The target is the copper resistance protein CopC from Alphaproteobacteria: MNHFLKLLTLVSFGTAVFSQALAHSDIEMTIPDNEAILEEVPETITIHMISKVRLTKVEMQYEDHPIVKIDISEYKKFQKEFTLTIETMGAGIYGIFWRALGQDGHPMNGSFTFTVIE

The starting design is a 67-residue minibinder: FFERLYRRFLRLIRQIRRVRNRGSRRARRLRRQARDVLMELIRHAEDMTEDELEIYEEMYGQFREVQ

Folding the sequences together gives this model.
């Protein structure tokens, strides 16, 4: 049992490690949903946190392209909901990676993905 | 404001790393002072730049290392 779980973690290098940080304690929901399959590239993404946080960084990776920074400059307050504009890159796999601080100052992070088909 | 607290924090971390007896009253006082710097920064998190917030995350990591 434990070896099988470790195997799954090893196959997904960074994602397996970060999946433990996503154990439903920080994120209430995202739009698109994690692992969603879409027919059109969304112009925005939405992150709903369980508690108020201060976003510190959000990044996007389309396929194997270089990671790009998503503009979070308008979100300076501790809040639960964030709607962010993303660059539309076409059909493919989008990864979103975020970092934030809780009101007690502890750092947190997570990720979600969605896939756009033609 | 941020840079002054950052320099103070780094001095505290350096002092904590030099303490021979980690359970001593001096070690506990230094760790408490370092925590107080972090808490002061967080009270002003809405005024911090993105770069300063990233540095705060690094400071938090350093603080955790000396507990």
């Amino acid at each position: 049992m434990n070896h099988f779980l470790k195997l799954l973690t090893l196959v997904s290098f960074g994602t397996a490690v970060f999946s433990q940080a996503l154990a439903h304690s920080d994120i209430e929901m995202t739009i698109p949903d994690n692992e969603a399959i879409l027919e059109e590239v969304p112009e925005t993404i939405t992150i709903h946190m369980i508690s108020k946080v201060r976003l510190t960084k959000v990044e996007m990776q389309y396929e194997d392209h270089p990671i790009v920074k998503i503009d979070i400059s308008e979100y300076k307050k501790f809040q639960k909901e964030f709607t962010l504009t993303i660059e539309t890159m076409g059909a493919g796999i989008y990864g979103i990676f975020w970092r934030a601080l809780g009101q007690d100052g502890h750092p947190m992070n997570g990720s979600f993905t969605f896939t756009v088909i033609e | 404001f941020f840079e002054r607290l950052y320099r103070r924090f780094l001095r505290l971390i350096r002092q904590i790393r030099r303490v021979r007896n980690r359970g001593s009253r001096r070690a506990r006082r230094l760790r408490r002072q370092a925590r107080d710097v972090l808490m002061e920064l967080i009270r002003h998190a809405e005024d911090m730049t993105e770069d300063e917030l990233e540095i705060y995350e690094e400071m938090y990591g350093q603080f955790r290392e000396v507990q």

The site on CopC combines nonpolar side chains (Phe78, Leu101, Pro107) with positive charges (Arg54, Lys57, Lys69, Lys76, Lys77, Arg99), spread over strands and loops. The binder meets it with its second and third helices.

All structures and binding outcomes here are computational predictions, and none comes from an assay. Each variant is built on the running best, initially the starting design, and compared with it.

## Variant 1: A45L

What does A45L do to complex formation?

Prediction: It has essentially no effect, and is not kept. In helix 2, Ala45 rests against the target's Phe78. Leucine also reaches target Leu101 and adds a backbone hydrogen bond to target Arg54, yet the extra contacts bring no advantage.

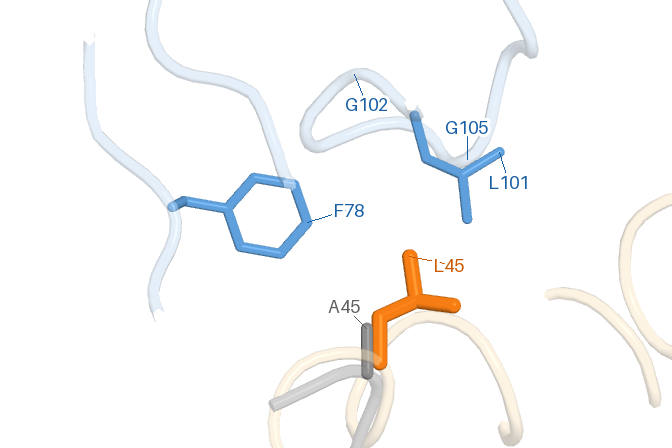
A45L, with the old side chain in gray, the new in orange, and target residues including Phe78 and Leu101 in blue. Throughout, dashed lines are the polar contacts of just the one model drawn; the text counts only contacts that most of the models share.

## Variant 2: A45M

Is A45M better, worse or a tie?

Prediction: Worse. Methionine keeps alanine's contact with the target's Phe78 and extends to its Arg54 and Leu101. These contacts don't explain the decline, though confining a long, flexible side chain may carry a cost.

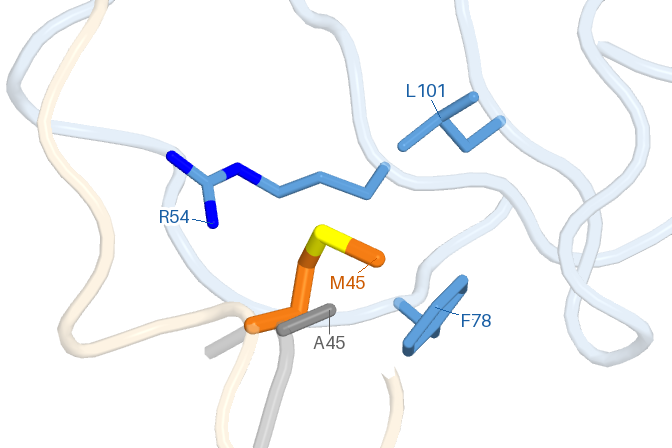
A45M beside target Arg54, Phe78 and Leu101.

## Variant 3: I42K

If the budget covers only variants that improve binding, does I42K qualify?

Prediction: It doesn't; modelled binding drops sharply. Ile42, in helix 2, touches the target's Gly105. Lysine adds contacts with target Gln103 and Asp104, including a hydrogen bond to the Gln103 backbone. Partly burying a charge may cost more than these repay.

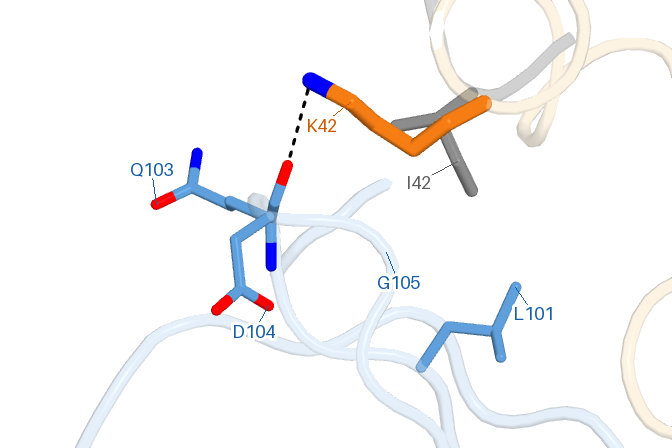
I42K beside target Leu101, Gln103, Asp104 and Gly105.

## Variant 4: F1M

Does F1M bind more tightly than the running best?

Prediction: Yes, it is expected to, and it becomes the running best. Neither phenylalanine nor methionine makes a lasting target contact from the binder's N-terminus, so the interface offers no explanation.

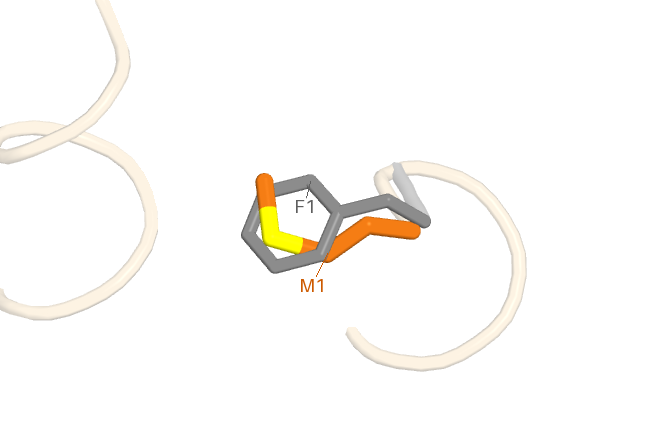
F1M, with no target residue near enough to draw.

## Variant 5: E46Q+Y56S

Is E46Q+Y56S likely to harm binding?

Prediction: Yes, likely very harmful. Binder Glu46 forms a salt bridge with target Lys77, while binder Tyr56 lies against target Leu101 and Gly105 and hydrogen-bonds to the latter's backbone. The mutations remove a charge and a ring, but the variant cannot be placed reliably, so its contacts are unknown and neither mutation can be singled out.

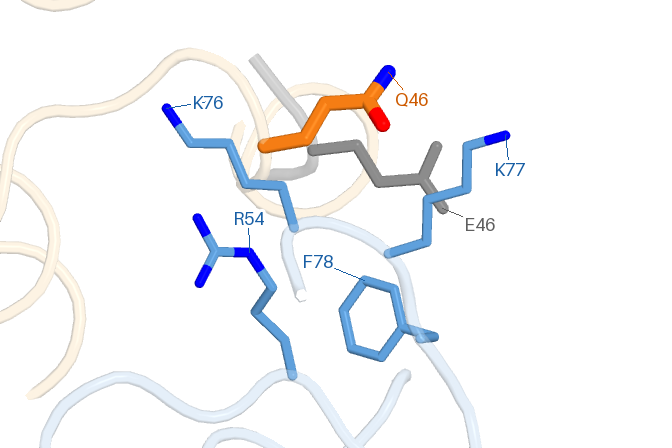
The E46Q mutation with target Arg54, Lys76, Lys77 and Phe78.

## Variant 6: E46W

Does E46W tighten or loosen the modelled complex?

Prediction: It loosens it greatly. From helix 2, Glu46 touches the target's Lys76 and pairs with its Lys77, whereas tryptophan only grazes Lys76. A bulky ring probably fits poorly beside this charged loop.

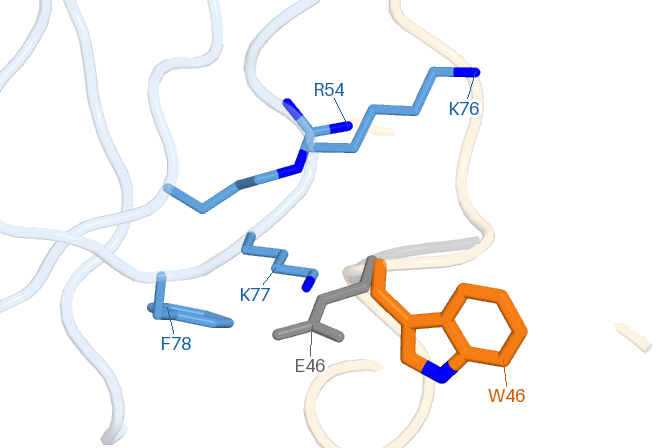
E46W near target Arg54, Lys76, Lys77 and Phe78.

## Variant 7: L53F

How does L53F affect complex formation?

Prediction: Complex formation is favoured, and L53F joins F1M in the running best. In helix 3, Leu53 touches only the target's Thr56; phenylalanine spans its Arg54, Thr56 and Leu101. The broad ring seems to cover these strands better. Meanwhile, binder Glu50 gains a salt bridge with target Lys57, and binder Glu57 loses its hydrogen bond to Thr56.

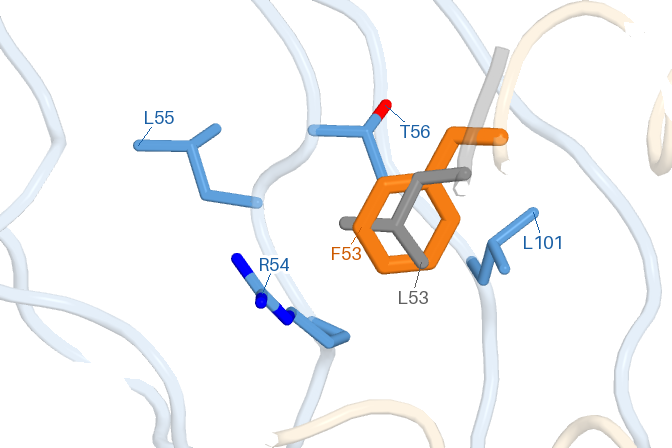
L53F with target Arg54, Leu55, Thr56 and Leu101.

## Variant 8: E57Q

Which tag fits E57Q: better, worse or tie?

Prediction: Worse, by a wide margin. Glu57 in helix 3 forms a salt bridge with the target's Arg99. Glutamine, similar in size but neutral, retains the contact with target Pro107 and loses the bridge, suggesting that the charge matters. Binder Ala45 also leaves target Phe78.

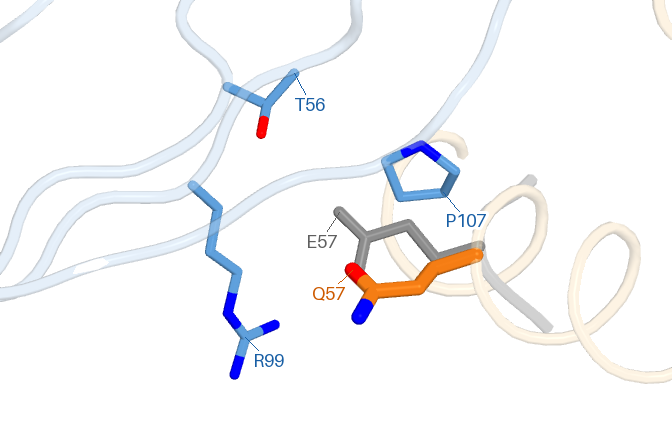
E57Q near target Thr56, Arg99 and Pro107.

## Variant 9: Y60V

Does Y60V earn a place on a budget reserved for improvements?

Prediction: No; computed binding falls steeply. Tyr60 in helix 3 stretches across the target's Gly105, His106 and Pro107. Valine reaches only Pro107, and is probably too short to cover this surface.

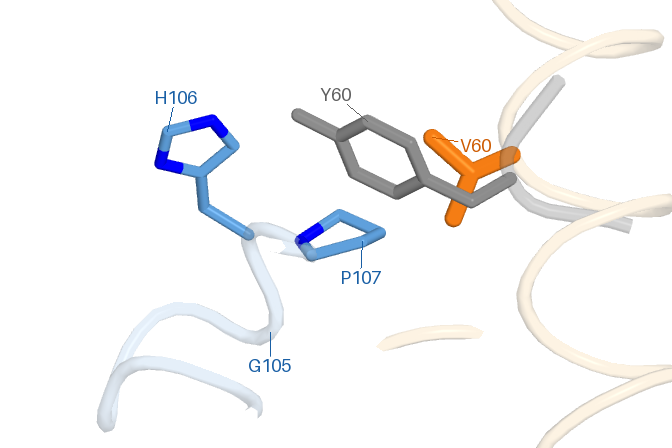
Y60V beside target Gly105, His106 and Pro107.

## Variant 10: E50H

Does E50H hold the target more tightly than the running best?

Prediction: No; predicted binding is much weaker. Glu50 in helix 3 forms salt bridges with target Lys57 and Lys69. Histidine still touches Lys57 and hydrogen-bonds to the backbone of target Thr56, but this mostly neutral ring apparently cannot make up for the lost charge pairing.

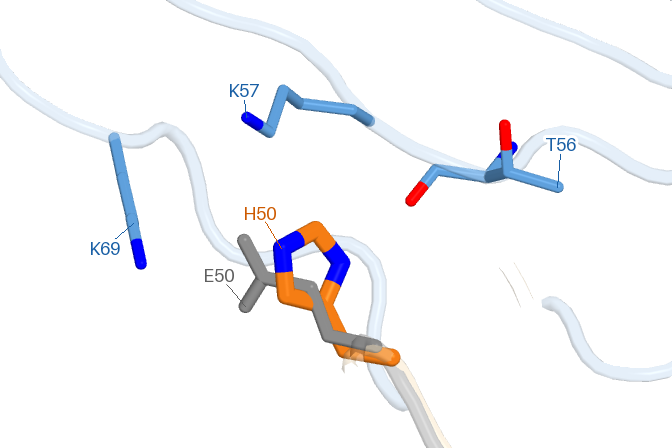
E50H with target Thr56, Lys57 and Lys69.

## Variant 11: I42V+F53L

Should we expect I42V+F53L to hurt binding?

Prediction: Yes, it is likely harmful. Binder Val42 keeps isoleucine's contact with target Gly105 but loses Phe78. Restoring binder Leu53 gives up target Arg54 and Leu101, and binder Glu50 loses its bridge to target Lys57. Undoing L53F plausibly contributes, though valine's share is unknown.

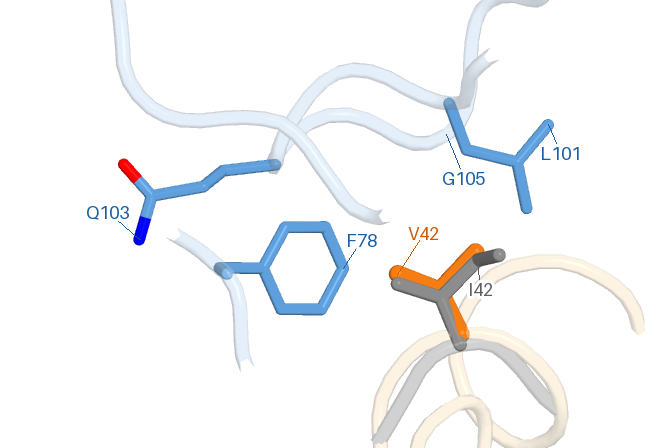
The I42V mutation with target Phe78, Leu101, Gln103 and Gly105.

## Variant 12: E50D

Is the modelled complex tighter or looser with E50D?

Prediction: Far looser. Aspartate preserves the charge and the salt bridge to target Lys69, but loses target Lys57. Binder Ala45 also parts from target Phe78. Together with E50H, this suggests that the position needs glutamate's reach as well as its charge.

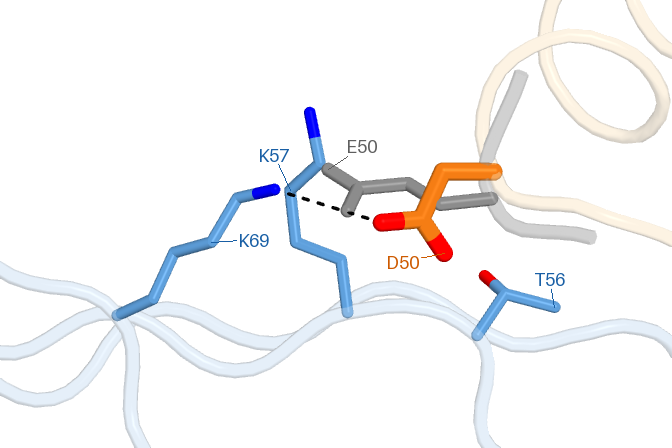
E50D near target Thr56, Lys57 and Lys69.

## Variant 13: R26E

What happens to complex formation with R26E?

Prediction: It is about the same, so the binder keeps Arg26. This helix 2 position has no persistent target contact with either side chain, which may be why reversing its charge matters so little.

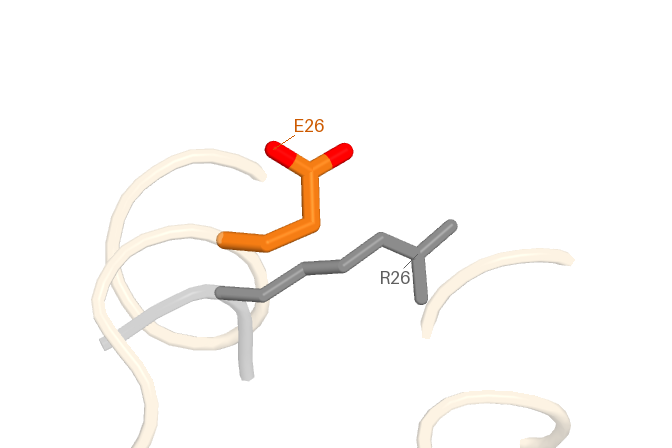
R26E, with no target residue within drawing distance.

## Variant 14: M39K+E54S

Does M39K+E54S come out better, worse or tied?

Prediction: Tied, and neither mutation is kept. Binder Met39 touches target Asp104, and binder Glu54 forms a salt bridge with target Lys57. Neither replacement engages the target consistently, so these contacts look dispensable, perhaps partly because binder Glu50 also pairs with Lys57.

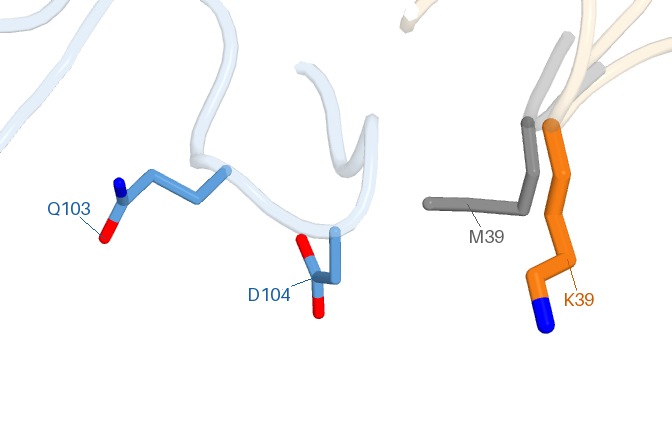
The M39K mutation near target Gln103 and Asp104.

## Variant 15: I42V+E46R

With funds only for improved binding, does I42V+E46R qualify?

Prediction: It qualifies; computed binding goes up, and both mutations enter the running best. Binder Val42 keeps isoleucine's contact with target Phe78 but releases Gly105. Binder Arg46 trades the salt bridge with target Lys77 for a backbone hydrogen bond to target Arg54, leaving its positive charge near that lysine. Helix 2 may sit better despite the repulsion, but neither mutation can take the credit alone.

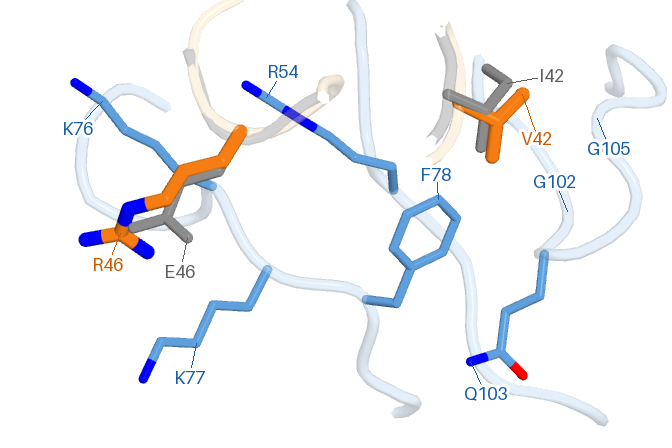
I42V+E46R among target residues including Arg54, Lys77, Phe78 and Gly105.

## Variant 16: Y56I

Is binding tighter with Y56I than in the running best?

Prediction: No, it is expected to be far weaker. In helix 3, isoleucine keeps tyrosine's contact with target Leu101 but loses both the packing and the hydrogen bond at target Gly105. Helix 2 contacts also shift. Tyrosine's long ring and hydroxyl seem well suited to glycine's accessible backbone.

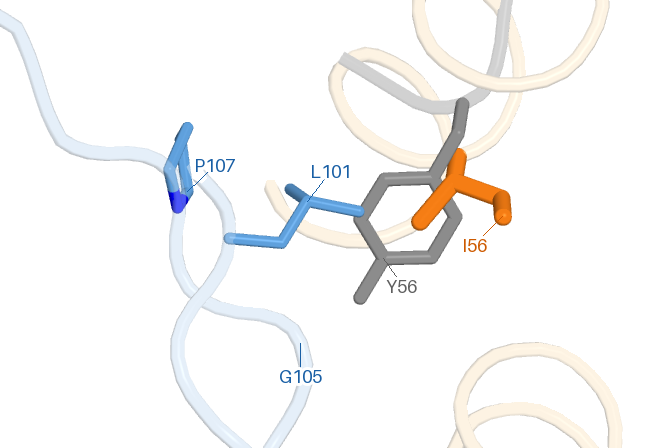
Y56I beside target Leu101, Gly105 and Pro107.

## Variant 17: A45D

Is A45D likely to damage binding?

Prediction: Yes, probably severely. Binder Ala45 now touches target Phe78 and makes a backbone hydrogen bond to target Arg54. Aspartate holds neither, and the binder shifts, bringing its Glu50 near the target's like-charged Glu59. A carboxylate is presumably unwelcome beside the nonpolar Phe78 ring.

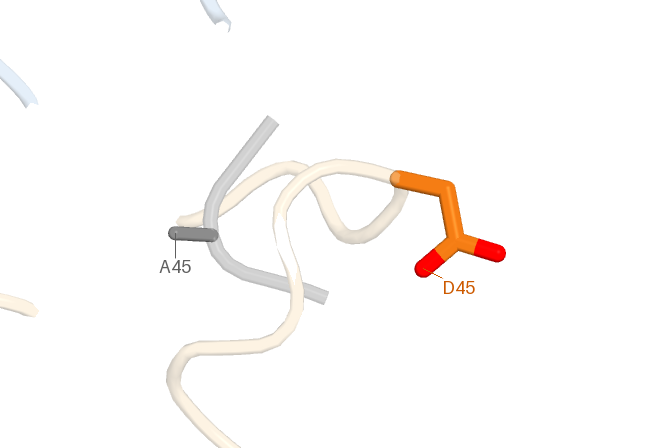
A45D, with the old binder laid onto the new pose and no target residue close enough to draw.

## Variant 18: E54D

In the model, does E54D tighten or loosen the complex?

Prediction: Neither; it is essentially unchanged, and the binder keeps Glu54. Both acids form a salt bridge from helix 3 to target Lys57, so the shorter reach appears sufficient here.

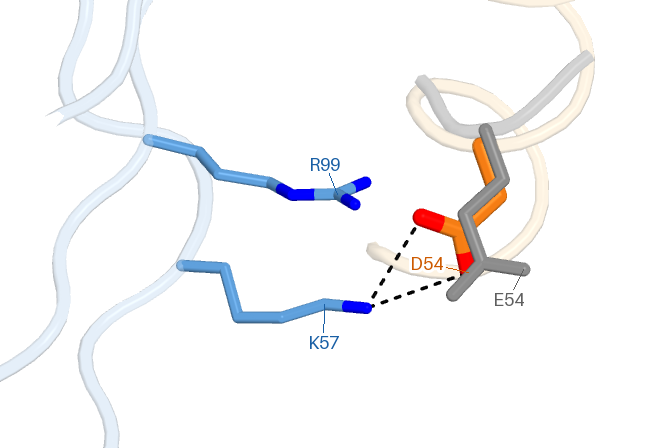
E54D near target Lys57 and Arg99.

## Variant 19: V42L+F53V

How does complex formation respond to V42L+F53V?

Prediction: It is strongly disfavoured. Binder Leu42 keeps the target's Phe78 and adds its Leu101, Asp104 and Gly105, while binder Val53 loses all of phenylalanine's target contacts. Binder Arg46 also loses its backbone hydrogen bond. Removing the ring is a plausible cause, though crowding by leucine could contribute.

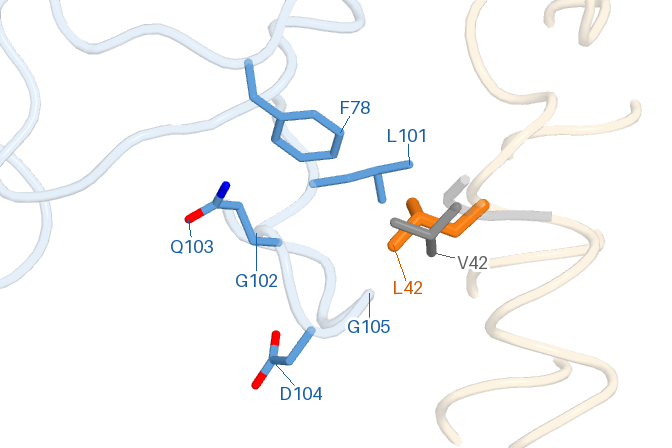
The V42L mutation among target residues including Phe78, Leu101, Asp104 and Gly105.

## What CopC wants from a binder

The overall best design carries F1M+I42V+E46R+L53F. It is predicted to bind far better than the start, and its interface is modelled with confidence.

Its sequence is: MFERLYRRFLRLIRQIRRVRNRGSRRARRLRRQARDVLMELVRHARDMTEDEFEIYEEMYGQFREVQ

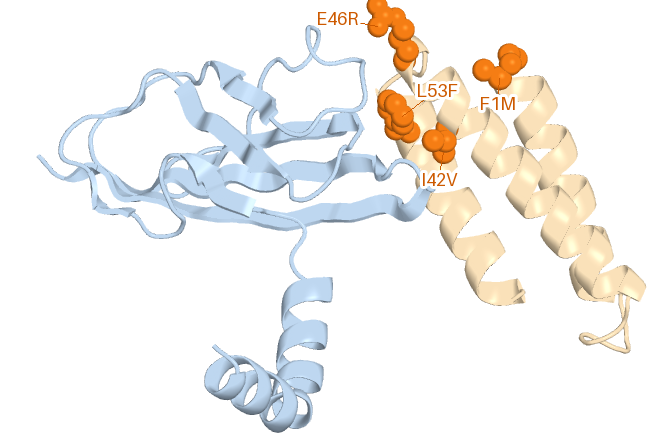
The final complex, with the target in pale blue, the binder in pale orange and the mutated side chains as orange spheres.

The predictions favour a row of aromatic residues on the binder's helix 3: Phe53 over target Arg54, Thr56 and Leu101, Tyr56 reaching the backbone of target Gly105, and Tyr60 along target Gly105 to Pro107. They also favour glutamates at binder positions 50, paired with target Lys57 and Lys69, and 57, paired with target Arg99. Binder position 54 is more forgiving.

On helix 2, they favour nonpolar residues beside target Phe78, with alanine sufficient at 45 and valine at 42 when accompanied by Arg46. The changes to avoid in the binder are shrinking the helix 3 aromatics, neutralising Glu50 or Glu57, shortening Glu50, and placing lysine at 42, aspartate or methionine at 45, or tryptophan at 46.